Researcher: How can a binder cover exposed hydrophobic side chains while satisfying the acids, amides and backbone groups among them? That is the problem at this site on the molybdopterin synthase sulfur carrier subunit from Gammaproteobacteria.

The target is: MTIKLCFFARFREKLAINEESYTLESTTCTVEQLLMQLAARGEVWSSLFDGSQNVLVAINQNMATLTSSVSDGDEVAFFPPVTGG

The starting nanobody is: DVQLVESGGGLVQAGGSLRLSCAASGFTFGRTSMYWGRQAPGKGREWVSGINDDGSFTAYASSVKGRFTISRDNAKNTLYLQMNNLKPEDTALYYCVKLDMTTDPDTYIISFTDYWGQGTQVTVSS

In silico complex, binder last:
Amino acid sequence: MTIKLCFFARFREKLAINEESYTLESTTCTVEQLLMQLAARGEVWSSLFDGSQNVLVAINQNMATLTSSVSDGDEVAFFPPVTGG
Amino acid sequence: DVQLVESGGGLVQAGGSLRLSCAASGFTFGRTSMYWGRQAPGKGREWVSGINDDGSFTAYASSVKGRFTISRDNAKNTLYLQMNNLKPEDTALYYCVKLDMTTDPDTYIISFTDYWGQGTQVTVSS
């Protein structure tokens, strides 16, 4: 499958990209599996798992959980939780 | 208490193989994603390979893909790393890591927590 990854705020800054067309061999995967696949890229990508920060994920503008499914053509956005004051 | 005990490290010649094991206790192993990390002398920690709770999904760093195989035996609460065609640059302290990812159902915030073992030394001679 092919999906569009979108990165905002500190994710965009850390990665130095705002979006990427991403191809997987499977026809679907969970958000958890996608996160592990991205971490396998190493370096800045693995920082998504280092525990220093929390993340929000949206699929096609709808908020997602770790068990949510990602399918061909989906737009998956990564951004930090809103911080007050 | 979460306990992660790595074993199976040692000295091996380049081109050789080792199989690392990690005995896990203090949590529900079969419901938890796991990964292997390593730290070479004078370098930071590096992500090596991950596996989801039932073993249906695995991921590998490009430097080890095709040479290393992660697996798990949930009946034995044990995580494995089969390392083939070892190279001197694979020399490192290898850590078993418990990866807790959770989603808050009200806020959708995904949080990450890592628990690391003591490590097992792998030394690859040329």

Modeller: All structures and outcomes here are computed, with each verdict resting on how a predicted interface scores and none on an experiment. Numbering is sequential, with no antibody scheme, and residues are the binder's unless marked as the target's.

Researcher: What does Gly50Asp+Phe57Leu do in CDR2?

Modeller: It gives a large predicted loss. Originally, Phe57 rests against target Gln33 and Met36, and Gly50 grazes that methionine. The variant cannot be placed reliably, so I can only infer harm from the lost ring or the charge beside a hydrophobic residue.

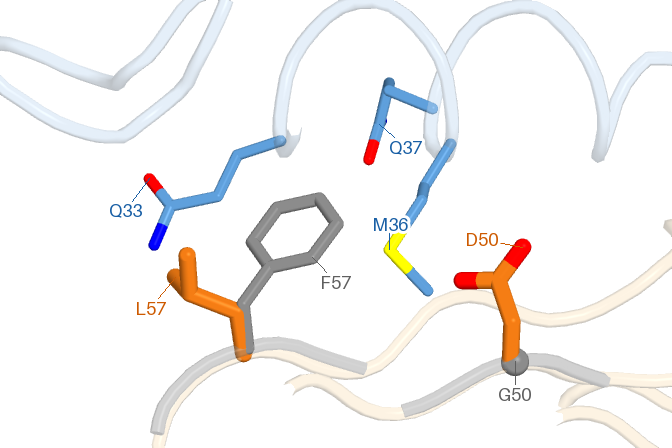
Gly50Asp+Phe57Leu is overlaid on the earlier pose near target Gln33, Met36 and Gln37, with old side chains gray, new ones orange and target residues blue. Dashes in these pictures mark polar contacts in a single prediction; the text counts only contacts that most of the models share.

Researcher: And Leu99Gln+Ile110Ala in CDR3?

Modeller: Predicted binding is far weaker, and the pose is uncertain. Leu99 only brushes target Phe49, whereas Ile110 pairs its backbone with target Val55 and nestles against target Val55, Val57 and Leu66. Alanine may underfill that patch, though neither edit is isolated.

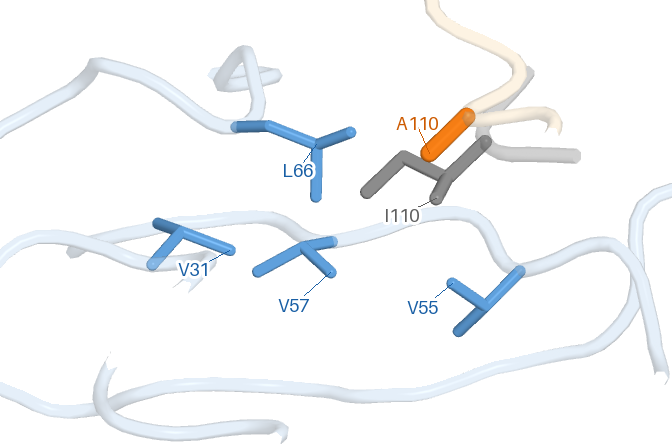
Ile110Ala is shown with target Val31, Val55, Val57 and Leu66.

Researcher: What about Gly50Ala+Thr107Met+Tyr108Met+Ile110Tyr?

Modeller: This is expected to be a much weaker binder. It replaces Ile110 and the Tyr108 ring that lies against target Met63 and Thr65. Tyrosine might be too bulky at 110, but no dependable structure emerges to separate the edits.

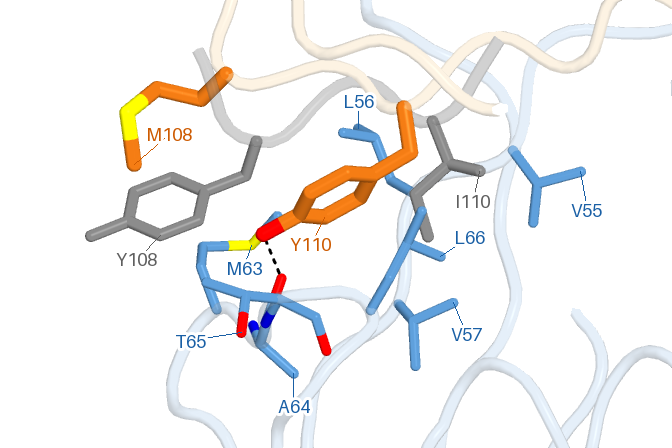
Tyr108Met+Ile110Tyr appears with target Val55, Val57, Met63, Thr65 and Leu66.

Researcher: How does Gly50Pro+Thr103Ile+Ile110Met+Asp114Glu fare?

Modeller: It is far inferior by the score, with its placement unresolved. Thr103 normally hydrogen-bonds to the backbone of target Leu66, and isoleucine has no hydroxyl to offer. Proline could also distort CDR2, or flexible methionine fit poorly at 110.

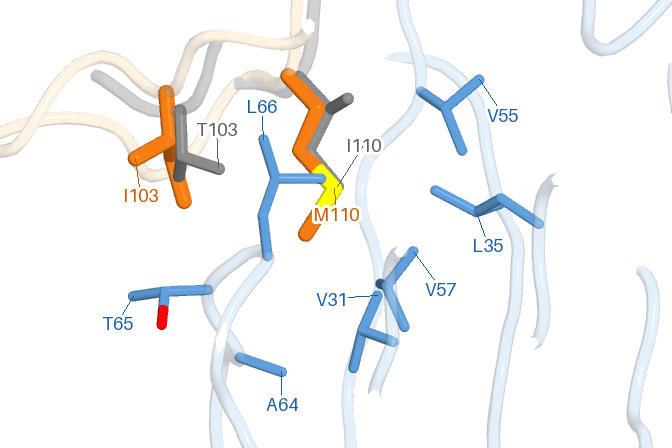
Thr103Ile+Ile110Met is drawn with target Val55, Val57, Thr65 and Leu66.

Researcher: And Phe57Ser+Met101Leu+Tyr108Gly+Ile109Val?

Modeller: Predicted affinity is much lower, so the starting design remains the current lead. Two contacting rings disappear, along with Met101, which reaches target Glu32, Leu35 and Leu66. Lost packing is plausible, but the new contacts are unknown.

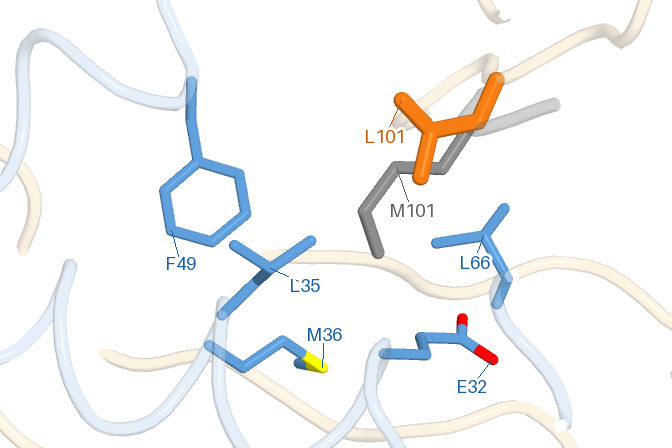
Met101Leu is overlaid on the earlier pose near target Glu32, Leu35 and Leu66.

Researcher: What does Asp114Asn do?

Modeller: It brings a predicted gain and becomes the current lead. Asp114 in CDR3 hardly meets target Asp50, whereas asparagine hydrogen-bonds to its backbone. A neutral donor probably suits this acidic neighbour better, even though Phe112 loses contact with target Leu35 and Phe49.

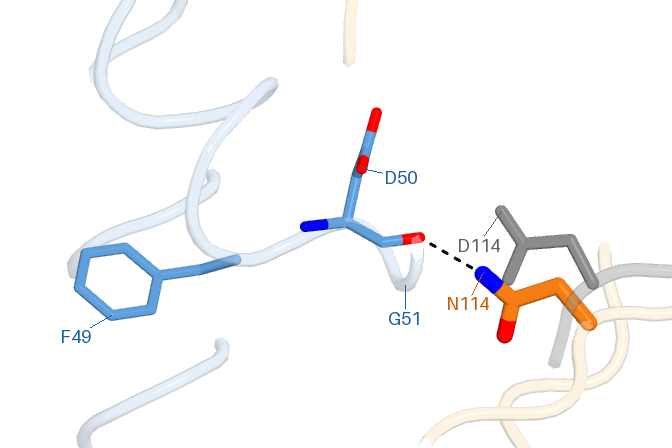
Asp114Asn is shown with target Phe49, Asp50 and Gly51.

Researcher: What about Ile51Val?

Modeller: Predicted binding is essentially unchanged, and the edit is not kept. Either side chain at this CDR2 position only skims target Met36, so removing one carbon presumably matters little.

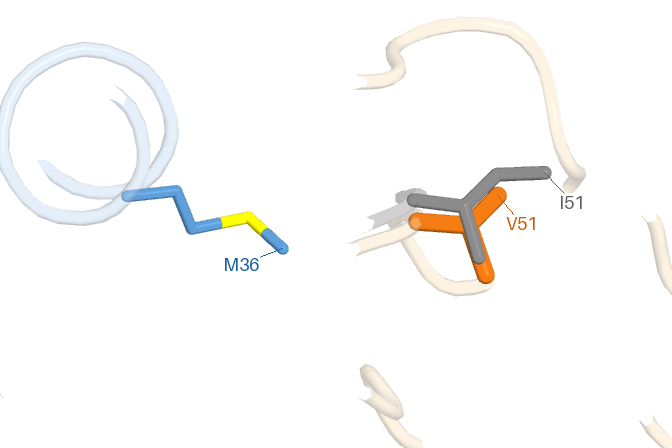
Ile51Val appears beside target Met36.

Researcher: And Ile109Val+Asn114His?

Modeller: Predicted affinity is higher, and both edits carry forward. Valine retains isoleucine's contacts with target Asn54, Leu56 and Pro81. Histidine keeps the backbone bond and adds contact with target Gly51. Elsewhere, framework Trp47 gains target Met36 and Phe112 gains target Asn54, while Ile110 loses target Leu35. Neither edit can take sole credit.

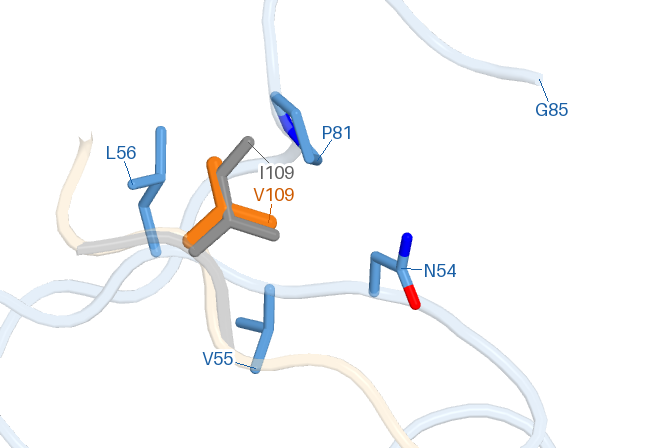
Ile109Val is drawn with target Asn54, Leu56 and Pro81.

Researcher: How does Gly50Ser+Tyr108Trp compare?

Modeller: It is far inferior to the current lead by the score. Serine settles against target Met36, and tryptophan adds target Ala64 to the tyrosine's contacts. However, Trp47 and Ala59 lose target Met36, and Phe112 loses target Asn54. The added bulk may displace more useful packing.

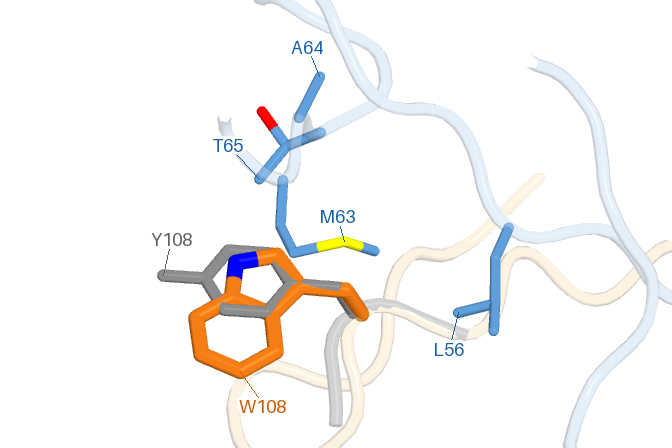
Tyr108Trp is shown with target Leu56, Met63, Ala64 and Thr65.

Researcher: What happens with Ser33Phe in CDR1?

Modeller: Predicted binding is weaker. Serine's hydrogen bond to target Glu32 gives way to ring contacts with target Glu32 and Met36. The carboxylate probably prefers a hydroxyl partner to a nonpolar cover.

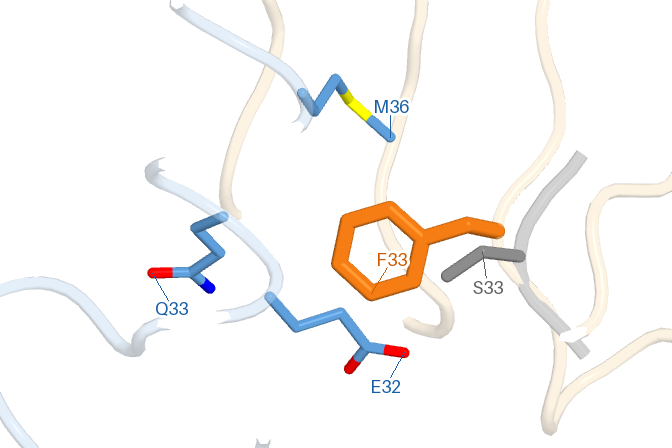
Ser33Phe appears with target Glu32, Gln33 and Met36.

Researcher: And Phe57Tyr?

Modeller: That trial gives a predicted loss. The ring still lies along target Gln33, Met36 and Gln37, and tyrosine adds a hydrogen bond to the last of these. The contacts do not explain the decline.

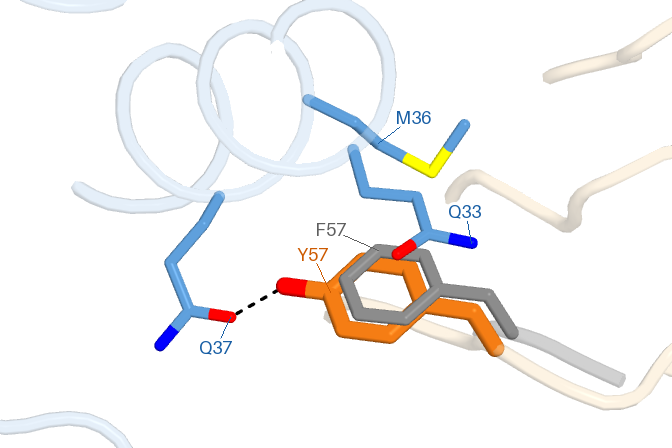
Phe57Tyr is drawn with target Gln33, Met36 and Gln37.

Researcher: What does Ala59Lys do in CDR2?

Modeller: Predicted affinity is far lower. Alanine sits against target Met36, whereas lysine meets target Gln37 and Ala40. Trp47 also loses target Met36, and Phe57 loses target Gln33, suggesting that the long, charged chain unsettles packing along this helix.

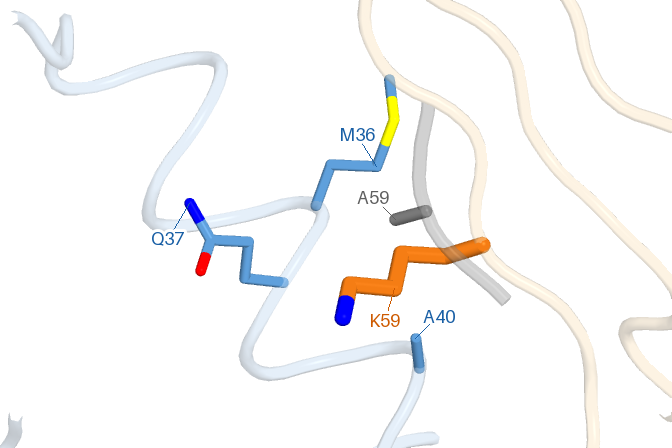
Ala59Lys is shown with target Met36, Gln37 and Ala40.

Researcher: What about Tyr35Phe+Leu99Gln+Thr102Ser+His114Asn?

Modeller: This is expected to be a stronger binder, and it becomes the current lead. Gln99 hydrogen-bonds to the backbone of target Asp50, which leucine only brushes. Asn114 keeps its own bond there but gives up histidine's packing against target Gly51. Positions 35 and 102 remain marginal, while Ile110 regains target Leu35 and Phe112 loses target Asn54. The added bond may explain the gain, but it is not isolated.

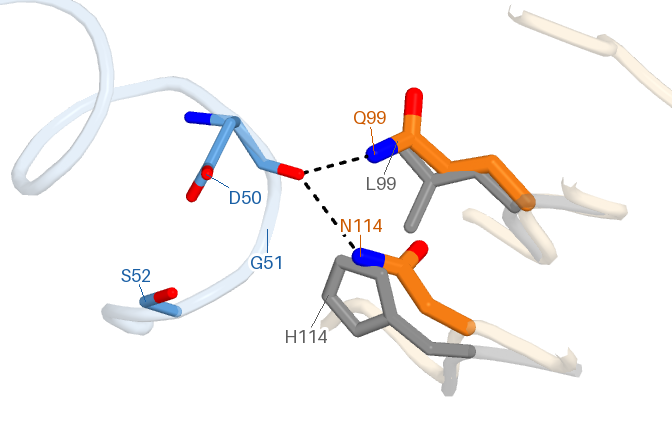
Leu99Gln+His114Asn appears with target Asp50, Gly51 and Ser52.

Researcher: And Asn114Asp?

Modeller: The predicted loss is large. The backbone bond to target Asp50 vanishes, leaving only glancing contact with target Asp50 and Gly51. Like the earlier opposite edit, this suggests the site favors a donor over another negative charge.

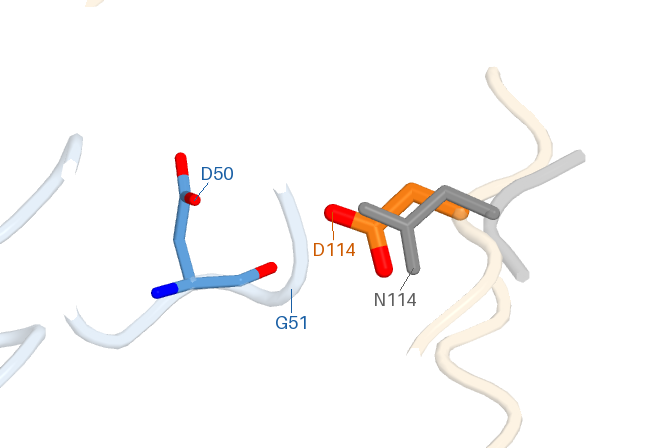
Asn114Asp is drawn with target Asp50 and Gly51.

Researcher: How does Gly50Arg+Asn52Gln+Ser111Gly+Phe112Asn fare?

Modeller: Predicted binding is much weaker, with no trustworthy arrangement of the complex. Of the replaced residues, only Phe112 makes substantial contact, with target Gly51, Gln53 and Val55. Losing that ring or crowding position 50 with arginine could be responsible.

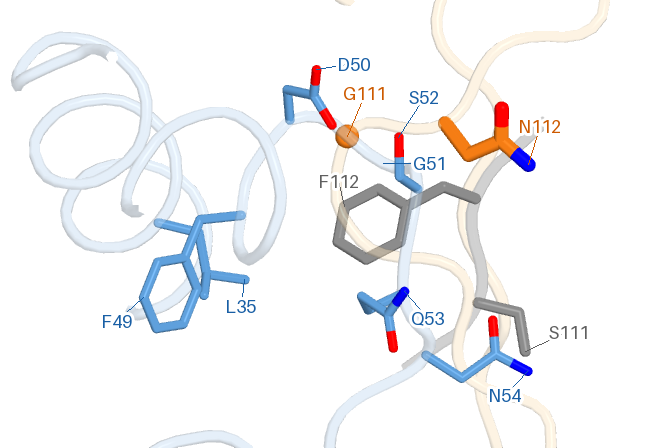
Ser111Gly+Phe112Asn is overlaid on the earlier pose near target Gly51, Gln53 and Asn54.

Researcher: What about Phe35His in CDR1?

Modeller: By the score, it is far inferior. Phenylalanine scarcely reaches target Asp50, while histidine leans on target Met36. Phe112 gains target Phe49, but Trp47 and Ala59 lose target Met36, and Gln99 loses its backbone bond. The more polar ring seems to rearrange its neighbours unfavorably.

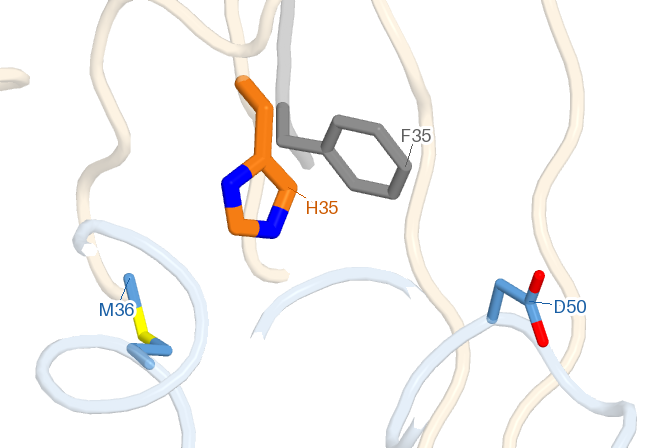
Phe35His is shown with target Met36 and Asp50.

Researcher: And Phe112Leu?

Modeller: Predicted affinity is much lower. Leucine keeps contact with target Gly51 but loses target Gln53 and Val55. Hydrophobicity alone appears insufficient, probably because spanning these residues takes a broad ring.

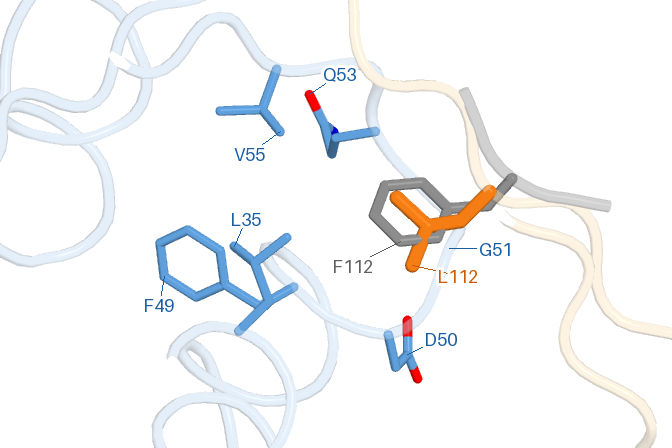
Phe112Leu appears with target Gly51, Gln53 and Val55.

Researcher: What does Val109Ala do?

Modeller: It causes a large predicted loss. Alanine retains target Pro81 but no longer reaches target Asn54 or Leu56, and Phe112 loses target Gln53. A methyl group seems too short for a surface that valine and isoleucine both cover.

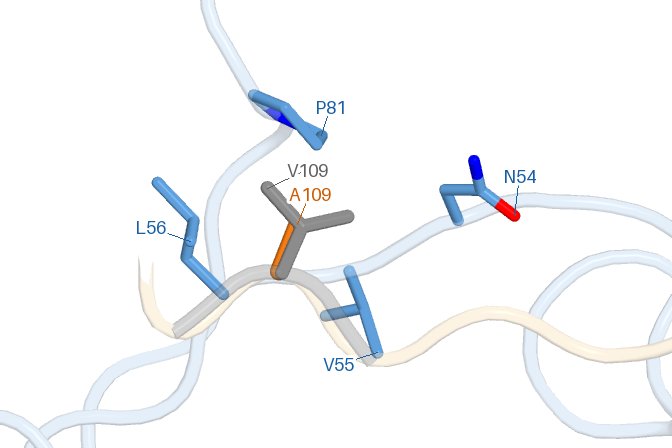
Val109Ala is drawn with target Asn54, Val55, Leu56 and Pro81.

Researcher: Which design is best overall?

Modeller: The one carrying Tyr35Phe+Leu99Gln+Thr102Ser+Ile109Val+Asp114Asn. Its predicted binding is far stronger than the starting design's, and its interface is confidently modelled.

Its sequence is: DVQLVESGGGLVQAGGSLRLSCAASGFTFGRTSMFWGRQAPGKGREWVSGINDDGSFTAYASSVKGRFTISRDNAKNTLYLQMNNLKPEDTALYYCVKQDMSTDPDTYVISFTNYWGQGTQVTVSS

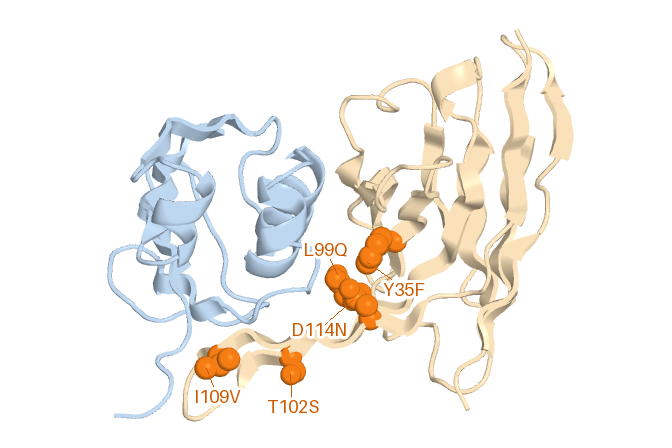
The final complex shows the target in pale blue and the binder in pale orange, with side chains that differ from the start as orange spheres.

Researcher: What does this target want from a binder?

Modeller: The predictions favor a CDR3 that lays hydrophobic side chains along the target strand: a branched residue at 109, phenylalanine at 112, and Ile110 pairing its backbone with target Val55. Met101, Thr103 and Tyr108 extend that surface, though they and Ile110 are only ever edited in combination. Beside target Asp50, the predictions favor neutral hydrogen-bond donors, clearly at 114 and possibly at 99.

Along the target helix, they favor Ser33 bonding to target Glu32, with Trp47, Phe57 and a small Ala59 gathered around target Met36. They disfavor an acid at 114, smaller side chains than valine at 109 or phenylalanine at 112, and the edits Ser33Phe, Phe35His, Phe57Tyr and Ala59Lys. Keeping Gly50 also looks prudent, although every replacement comes with other edits. Above all, the predictions favor preserving the packing around target Met36 over adding a contact that displaces it.